Q: Which surface of this PqqD family protein does the nanobody cover?

Target: MTGLKSVISHSPSVVTRKTGSEYVLVPIANNIADMNSVFTLNETGAFIWEQIDGKRNVEEIITELTKEYDIDITTAAADVMAFIEKMSKYLIIRE

Starting nanobody: QVQLQESGGGLVQAGGSLRLSCTTSGFTDDDYIMSWFRQAPGEEREFVGAILGLSGYTDYADSVKGRFTISRDNAKNTFYLQMNSLKTEDTAVYYCARISFENFKVEIEVWGQGTQVTVSS

A: It covers a mostly helical face and the neighbouring loops. Numbering each chain sequentially, CDR1 meets target Gly3 and Leu4, CDR2 gathers around target Glu59 and Ile73, and CDR3 lies over a largely nonpolar patch around target Met81. All structures and outcomes here are computed rather than measured, so real binding may differ.

Q: What is your verdict on p.Asp31Asn + p.Leu52Lys + p.Leu54Ile in the nanobody?

A: Unfavourable; predicted binding falls sharply. In the starting design, binder Asp31 hydrogen-bonds to the backbone of target Leu4, while the two CDR2 leucines together cover target Leu4, Lys5, Glu59 and Ile73. The mutant cannot be placed reliably, and no single substitution can be blamed.

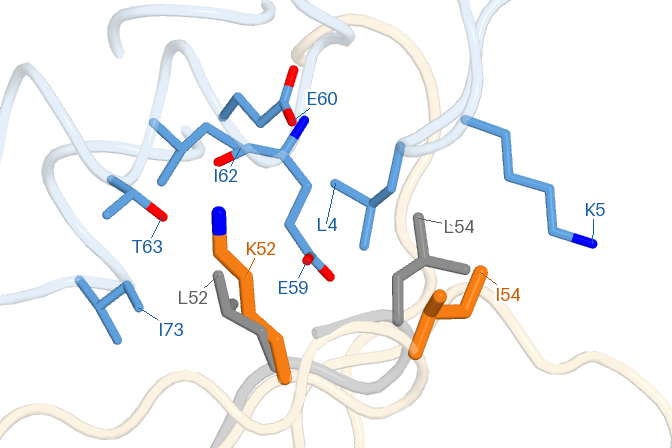
p.Leu52Lys + p.Leu54Ile overlaid on the earlier pose near target Leu4, Glu59 and Ile73, with old side chains gray, new ones orange and target residues blue. Dashes in these pictures mark polar contacts in a single prediction; the discussion ignores those that don't recur across predictions.

Q: What would you expect from p.Asp31Gly + p.Leu54Val + p.Phe101Tyr?

A: Much weaker predicted binding. Glycine and valine shorten side chains beside target Leu4, and tyrosine adds a hydroxyl to the CDR3 ring resting on target Leu4 and Met81. Packing there may suffer, but the new arrangement is too uncertain to tell.

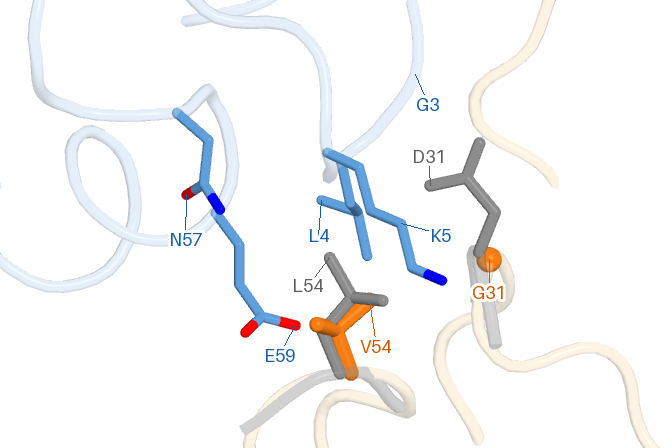
p.Leu54Val + p.Asp31Gly beside target Gly3, Leu4, Lys5 and Glu59.

Q: Will the target be bound less tightly after p.Phe104Lys?

A: Yes, less tightly, by prediction. Phe104 in CDR3 lies against target Thr2, Ile84 and Glu85, whereas lysine only grazes target Met81 and Glu85. A broad ring apparently serves this patch better than a flexible, positive side chain, despite the nearby glutamate.

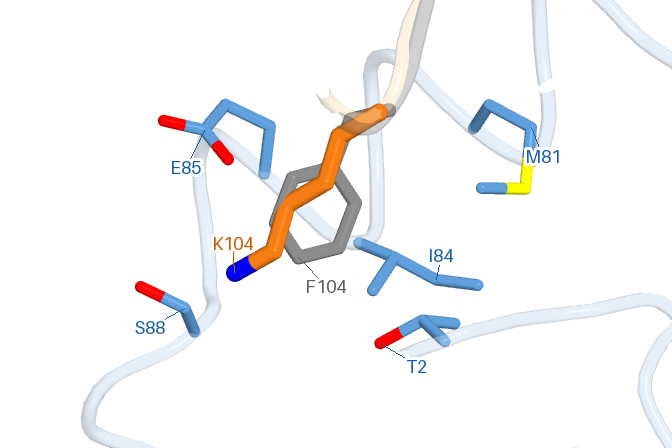
p.Phe104Lys among target Thr2, Met81, Ile84 and Glu85.

Q: Is p.Asp31Gly + p.Leu54Thr + p.Asp59Ser a favourable change?

A: No, it is predicted to be very unfavourable. The original residues touch the target's N-terminal loop, Glu59 and Ile73. Every replacement is smaller, and threonine is more polar than leucine, so lost packing is plausible, though no dependable complex emerges to show it.

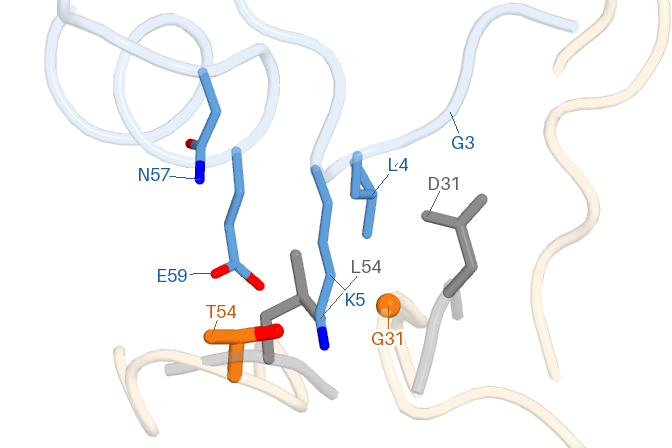
p.Leu54Thr + p.Asp31Gly near target Gly3, Leu4, Lys5 and Glu59.

Q: How do you judge p.Tyr32Val + p.Ser55Leu + p.Phe101Ser?

A: Unfavourable; modelled binding drops steeply, leaving the nanobody's position uncertain. Binder Tyr32 only brushes target Leu4, but Ser55 in CDR2 hydrogen-bonds to target Glu59, and binder Phe101 covers target Leu4 and Met81. Losing either the serine hydroxyl or the phenylalanine's nonpolar bulk could be costly.

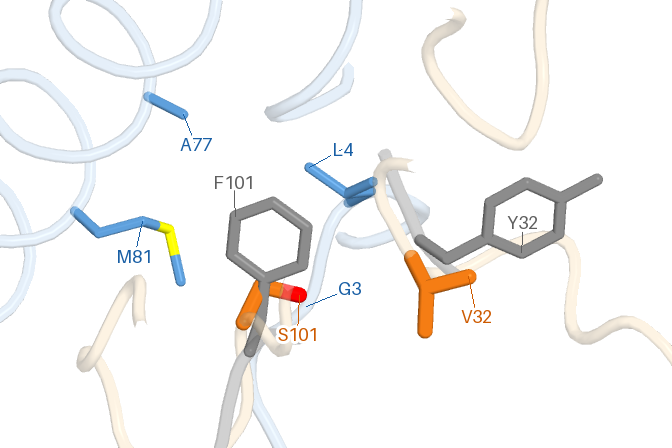
p.Phe101Ser + p.Tyr32Val beside target Leu4, Ala77 and Met81.

Q: What might p.Tyr32Arg + p.Leu52Ile + p.Phe104Val do to binding?

A: The prediction is that they weaken it greatly. They introduce a charge near target Leu4, alter the branching against target Glu59 and Ile73, and remove the ring over target Ile84. Without a trustworthy structure, these effects cannot be assessed.

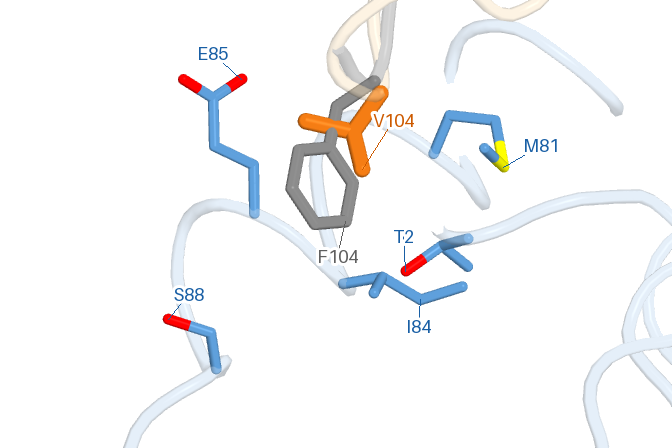
p.Phe104Val near target Thr2, Met81, Ile84 and Glu85.

Q: Does p.Ile33Phe + p.Ala50Met + p.Ser55Arg loosen the hold on the target?

A: Yes, the predicted hold is far looser, with no clear binding orientation. Binder Ile33 skims target Ile73 and Ala77, binder Ala50 sits against that same isoleucine, and binder Ser55 bonds to target Glu59. All three grow, which suggests crowding.

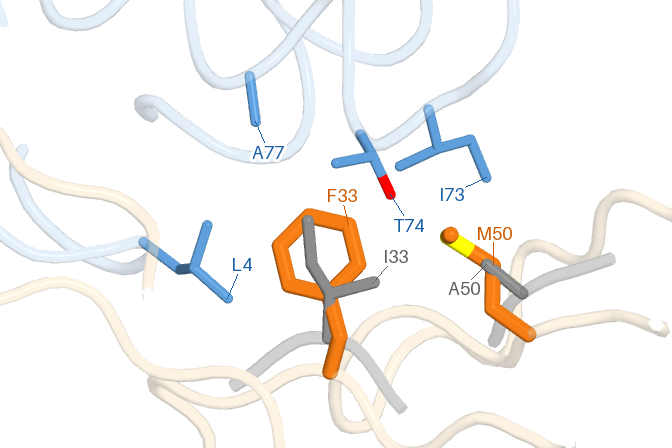
p.Ile33Phe + p.Ala50Met beside target Ile73, Thr74 and Ala77.

Q: Is p.Ala50Leu favourable on its own?

A: No, it is computed to be strongly unfavourable. The methyl group of this CDR2 alanine meets target Ile73, and with leucine the complex is no longer reliably predicted. Both are nonpolar, so lack of room is the likeliest explanation.

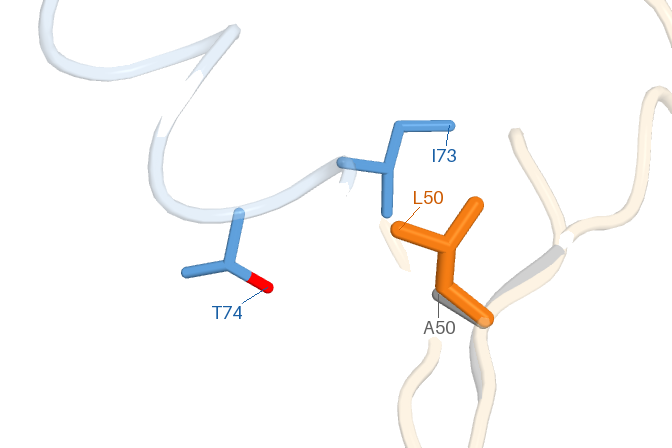
p.Ala50Leu overlaid on the earlier pose, with target Ile73 and Thr74.

Q: What verdict would you give p.Asp31Val + p.Leu52Asn + p.Leu54Asp?

A: Unfavourable; expected binding goes far down. Both CDR2 leucines packing against target Glu59 turn polar, and the new aspartate could repel that glutamate. This remains an inference, since the mutant's placement is unresolved.

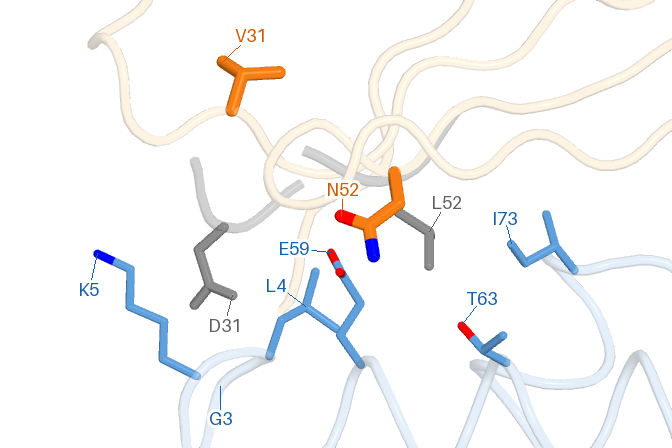
p.Leu52Asn + p.Asp31Val overlaid on the earlier pose near target Gly3, Leu4, Glu59 and Ile73.

Q: What would you expect from p.Gly53Val + p.Phe104Tyr + p.Glu107Lys?

A: Stronger predicted binding, making this mutant the current lead. Binder Tyr104 keeps the ring's contacts with target Thr2, Ile84 and Glu85, adds packing against target Met81, and hydrogen-bonds to the threonine. Binder position 53 still only grazes target Glu59, and position 107 makes no lasting contact either way. Tyrosine offers the most visible explanation, but its contribution is not isolated.

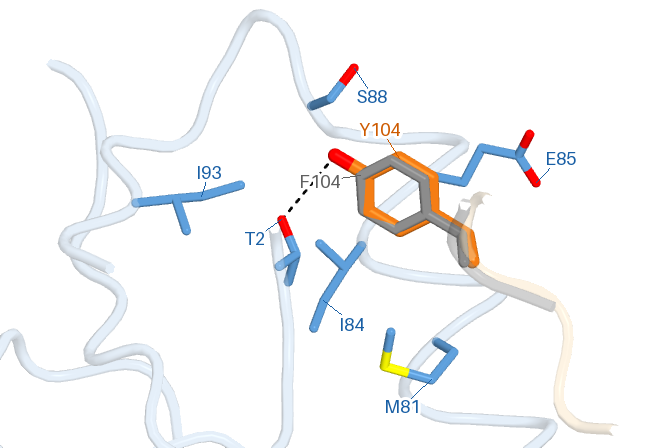
p.Phe104Tyr among target Thr2, Met81, Ile84 and Glu85.

Q: Will the target be held less tightly after p.Lys105Arg?

A: No, about equally tightly in the model, so the current lead stays. Lys105 in CDR3 scarcely reaches target Glu85, and arginine finds no steady partner, so little seems to be lost.

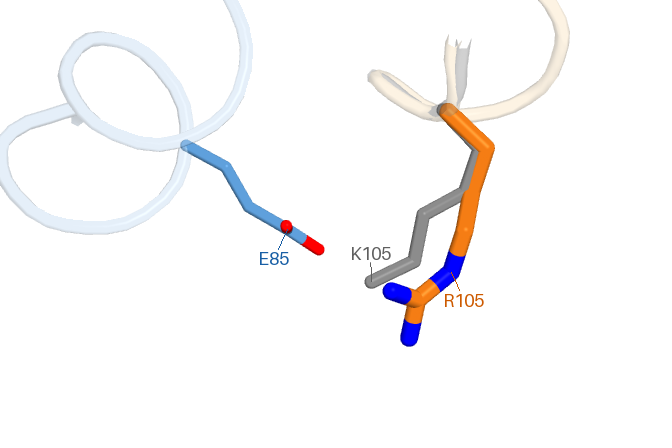
p.Lys105Arg with target Glu85.

Q: Is p.Ile99Leu favourable?

A: It is predicted to be neutral and is not kept. Both isomers rest against target Thr74, suggesting that this CDR3 position accepts either nonpolar shape.

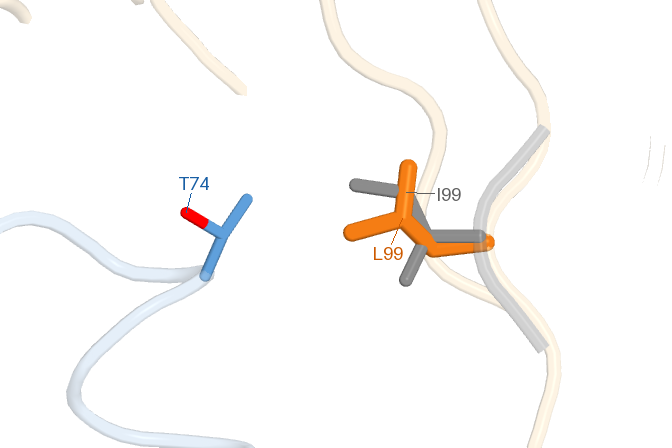
p.Ile99Leu beside target Thr74.

Q: How do you judge p.Ile33Asn + p.Val53Met + p.Thr58Asn?

A: Unfavourable; computed binding falls far below the current lead's, with no credible docking arrangement. Binder Ile33 packs against target Ile73 in the lead, while binder Val53 and Thr58 lightly touch target Glu59 and Ile73, respectively. Replacing that isoleucine's packing with a polar amide may hurt, though the other substitutions could too.

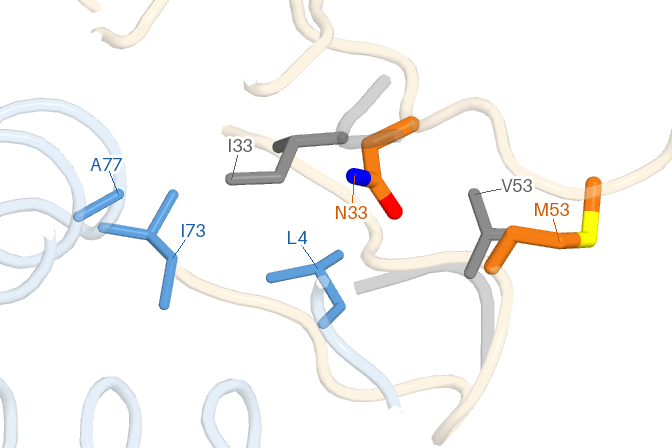
p.Ile33Asn + p.Val53Met with target Leu4, Ile73 and Ala77.

Q: What would p.Asp59Asn do to binding, if anything?

A: It is expected to strengthen it greatly, and this mutant becomes the current lead. Binder Asp59 in CDR2 simply rests on target Ile73. Asparagine hydrogen-bonds to the backbone of target Ile71 and Ile73 and packs against target Asp72 and Ile73. An amide can donate as well as accept hydrogen bonds, and shedding a negative charge probably suits this acidic loop. Elsewhere, binder Tyr57 gains contact with target Lys67, while binder Tyr104 loses its bond to target Thr2.

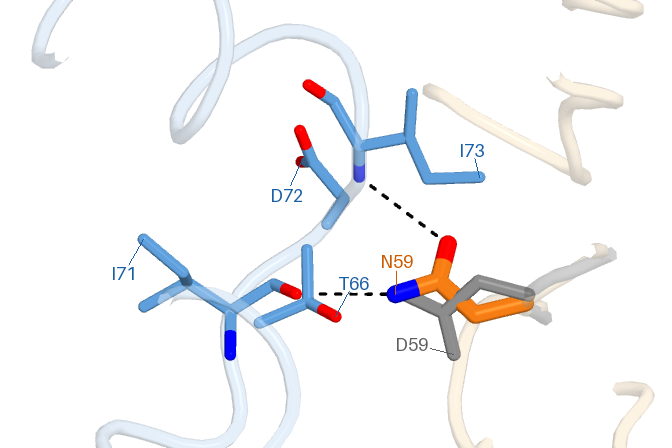
p.Asp59Asn beside target Thr66, Ile71, Asp72 and Ile73.

Q: On this background, does p.Lys105Arg loosen binding?

A: No, predicted binding is about level, and lysine stays. Binder Lys105 now forms a salt bridge with target Glu85, whereas arginine makes no persistent contact. The bridge therefore seems to contribute little.

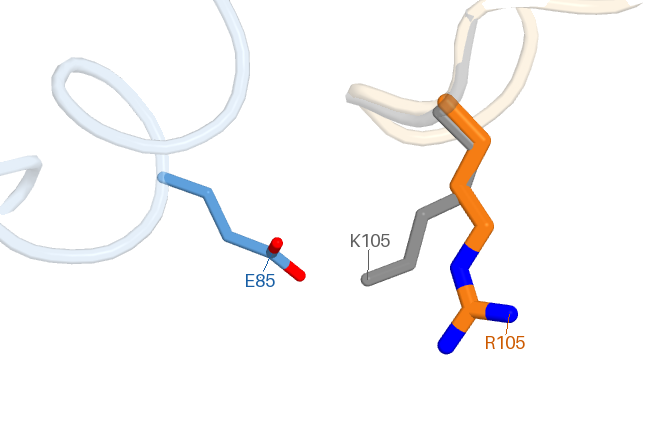
p.Lys105Arg near target Glu85.

Q: Is p.Met34Ile + p.Phe101Met + p.Ile108Val a favourable change?

A: Yes, it is predicted to be favourable, and all three pass into the current lead. Binder Met101, flexible and nonpolar, retains phenylalanine's packing against target Leu4 and Met81 but not Ala77. Binder positions 34 and 108 have no steady target contact before or after. Binder Tyr104 recovers its bond to target Thr2, and binder Asp31 loses packing against target Leu4. These contacts do not clearly explain the gain.

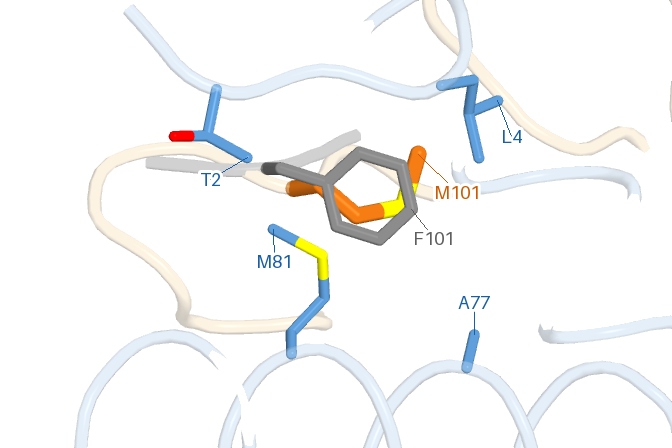
p.Phe101Met among target Thr2, Leu4, Ala77 and Met81.

Q: What is your verdict on p.Asp30Ser + p.Asn59Asp + p.Tyr104Asn?

A: Unfavourable; predicted binding declines heavily. Binder position 30 only brushes target Lys5 either way. Restoring binder Asp59 forfeits the backbone bonds to target Ile71 and Ile73, while binder Asn104 keeps target Met81 and Glu85 but loses Thr2 and Ile84. Binder Tyr57 also leaves target Lys67, and binder Lys65 loses a salt bridge with target Asp70. Earlier single substitutions suggest that binder positions 59 and 104 both matter here.

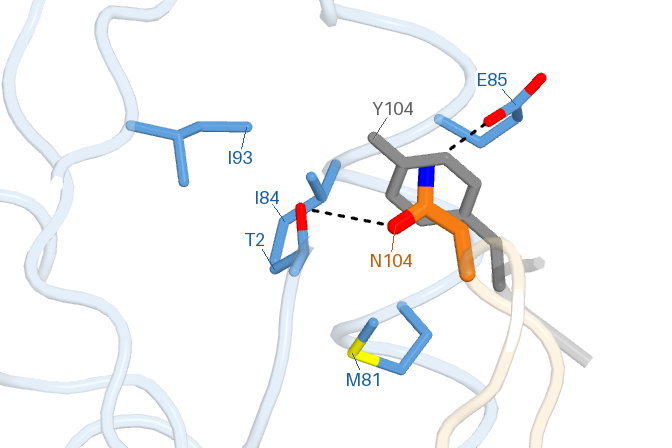
p.Tyr104Asn near target Thr2, Met81, Ile84 and Glu85.

Q: Which design comes out best overall?

A: The one carrying p.Met34Ile + p.Gly53Val + p.Asp59Asn + p.Phe101Met + p.Phe104Tyr + p.Glu107Lys + p.Ile108Val. Its interface is confidently modelled, and it is predicted to bind far better than the start.

Final nanobody: QVQLQESGGGLVQAGGSLRLSCTTSGFTDDDYIISWFRQAPGEEREFVGAILVLSGYTNYADSVKGRFTISRDNAKNTFYLQMNSLKTEDTAVYYCARISMENYKVKVEVWGQGTQVTVSS

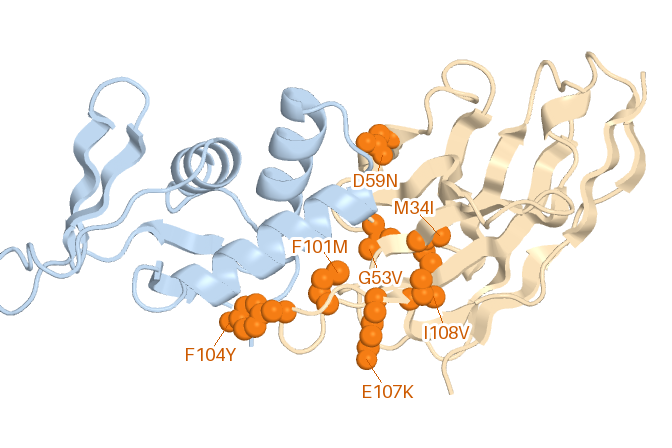
The whole final complex, with the target pale blue, the binder pale orange and side chains that differ from the start as orange spheres.

Q: What does this target want from a binder?

A: The predictions most clearly favour a neutral amide at binder position 59, bonding to the backbone of target Ile71 and Ile73, and a small residue at binder position 50, against Ile73's side chain. In CDR3 they favour an aromatic ring at 104 and nonpolar side chains at 99 and 101, alongside the untested Val106, covering target Leu4, Thr74, Met81 and Ile84.

They also favour keeping binder Leu52, Leu54 and Ser55 around target Glu59, binder Asp31 at the target's N-terminal loop, and binder Ile33 against target Ile73, although these positions change only in combinations. They argue against bulk at binder position 50, aspartate at 59 and loss of the ring at 104.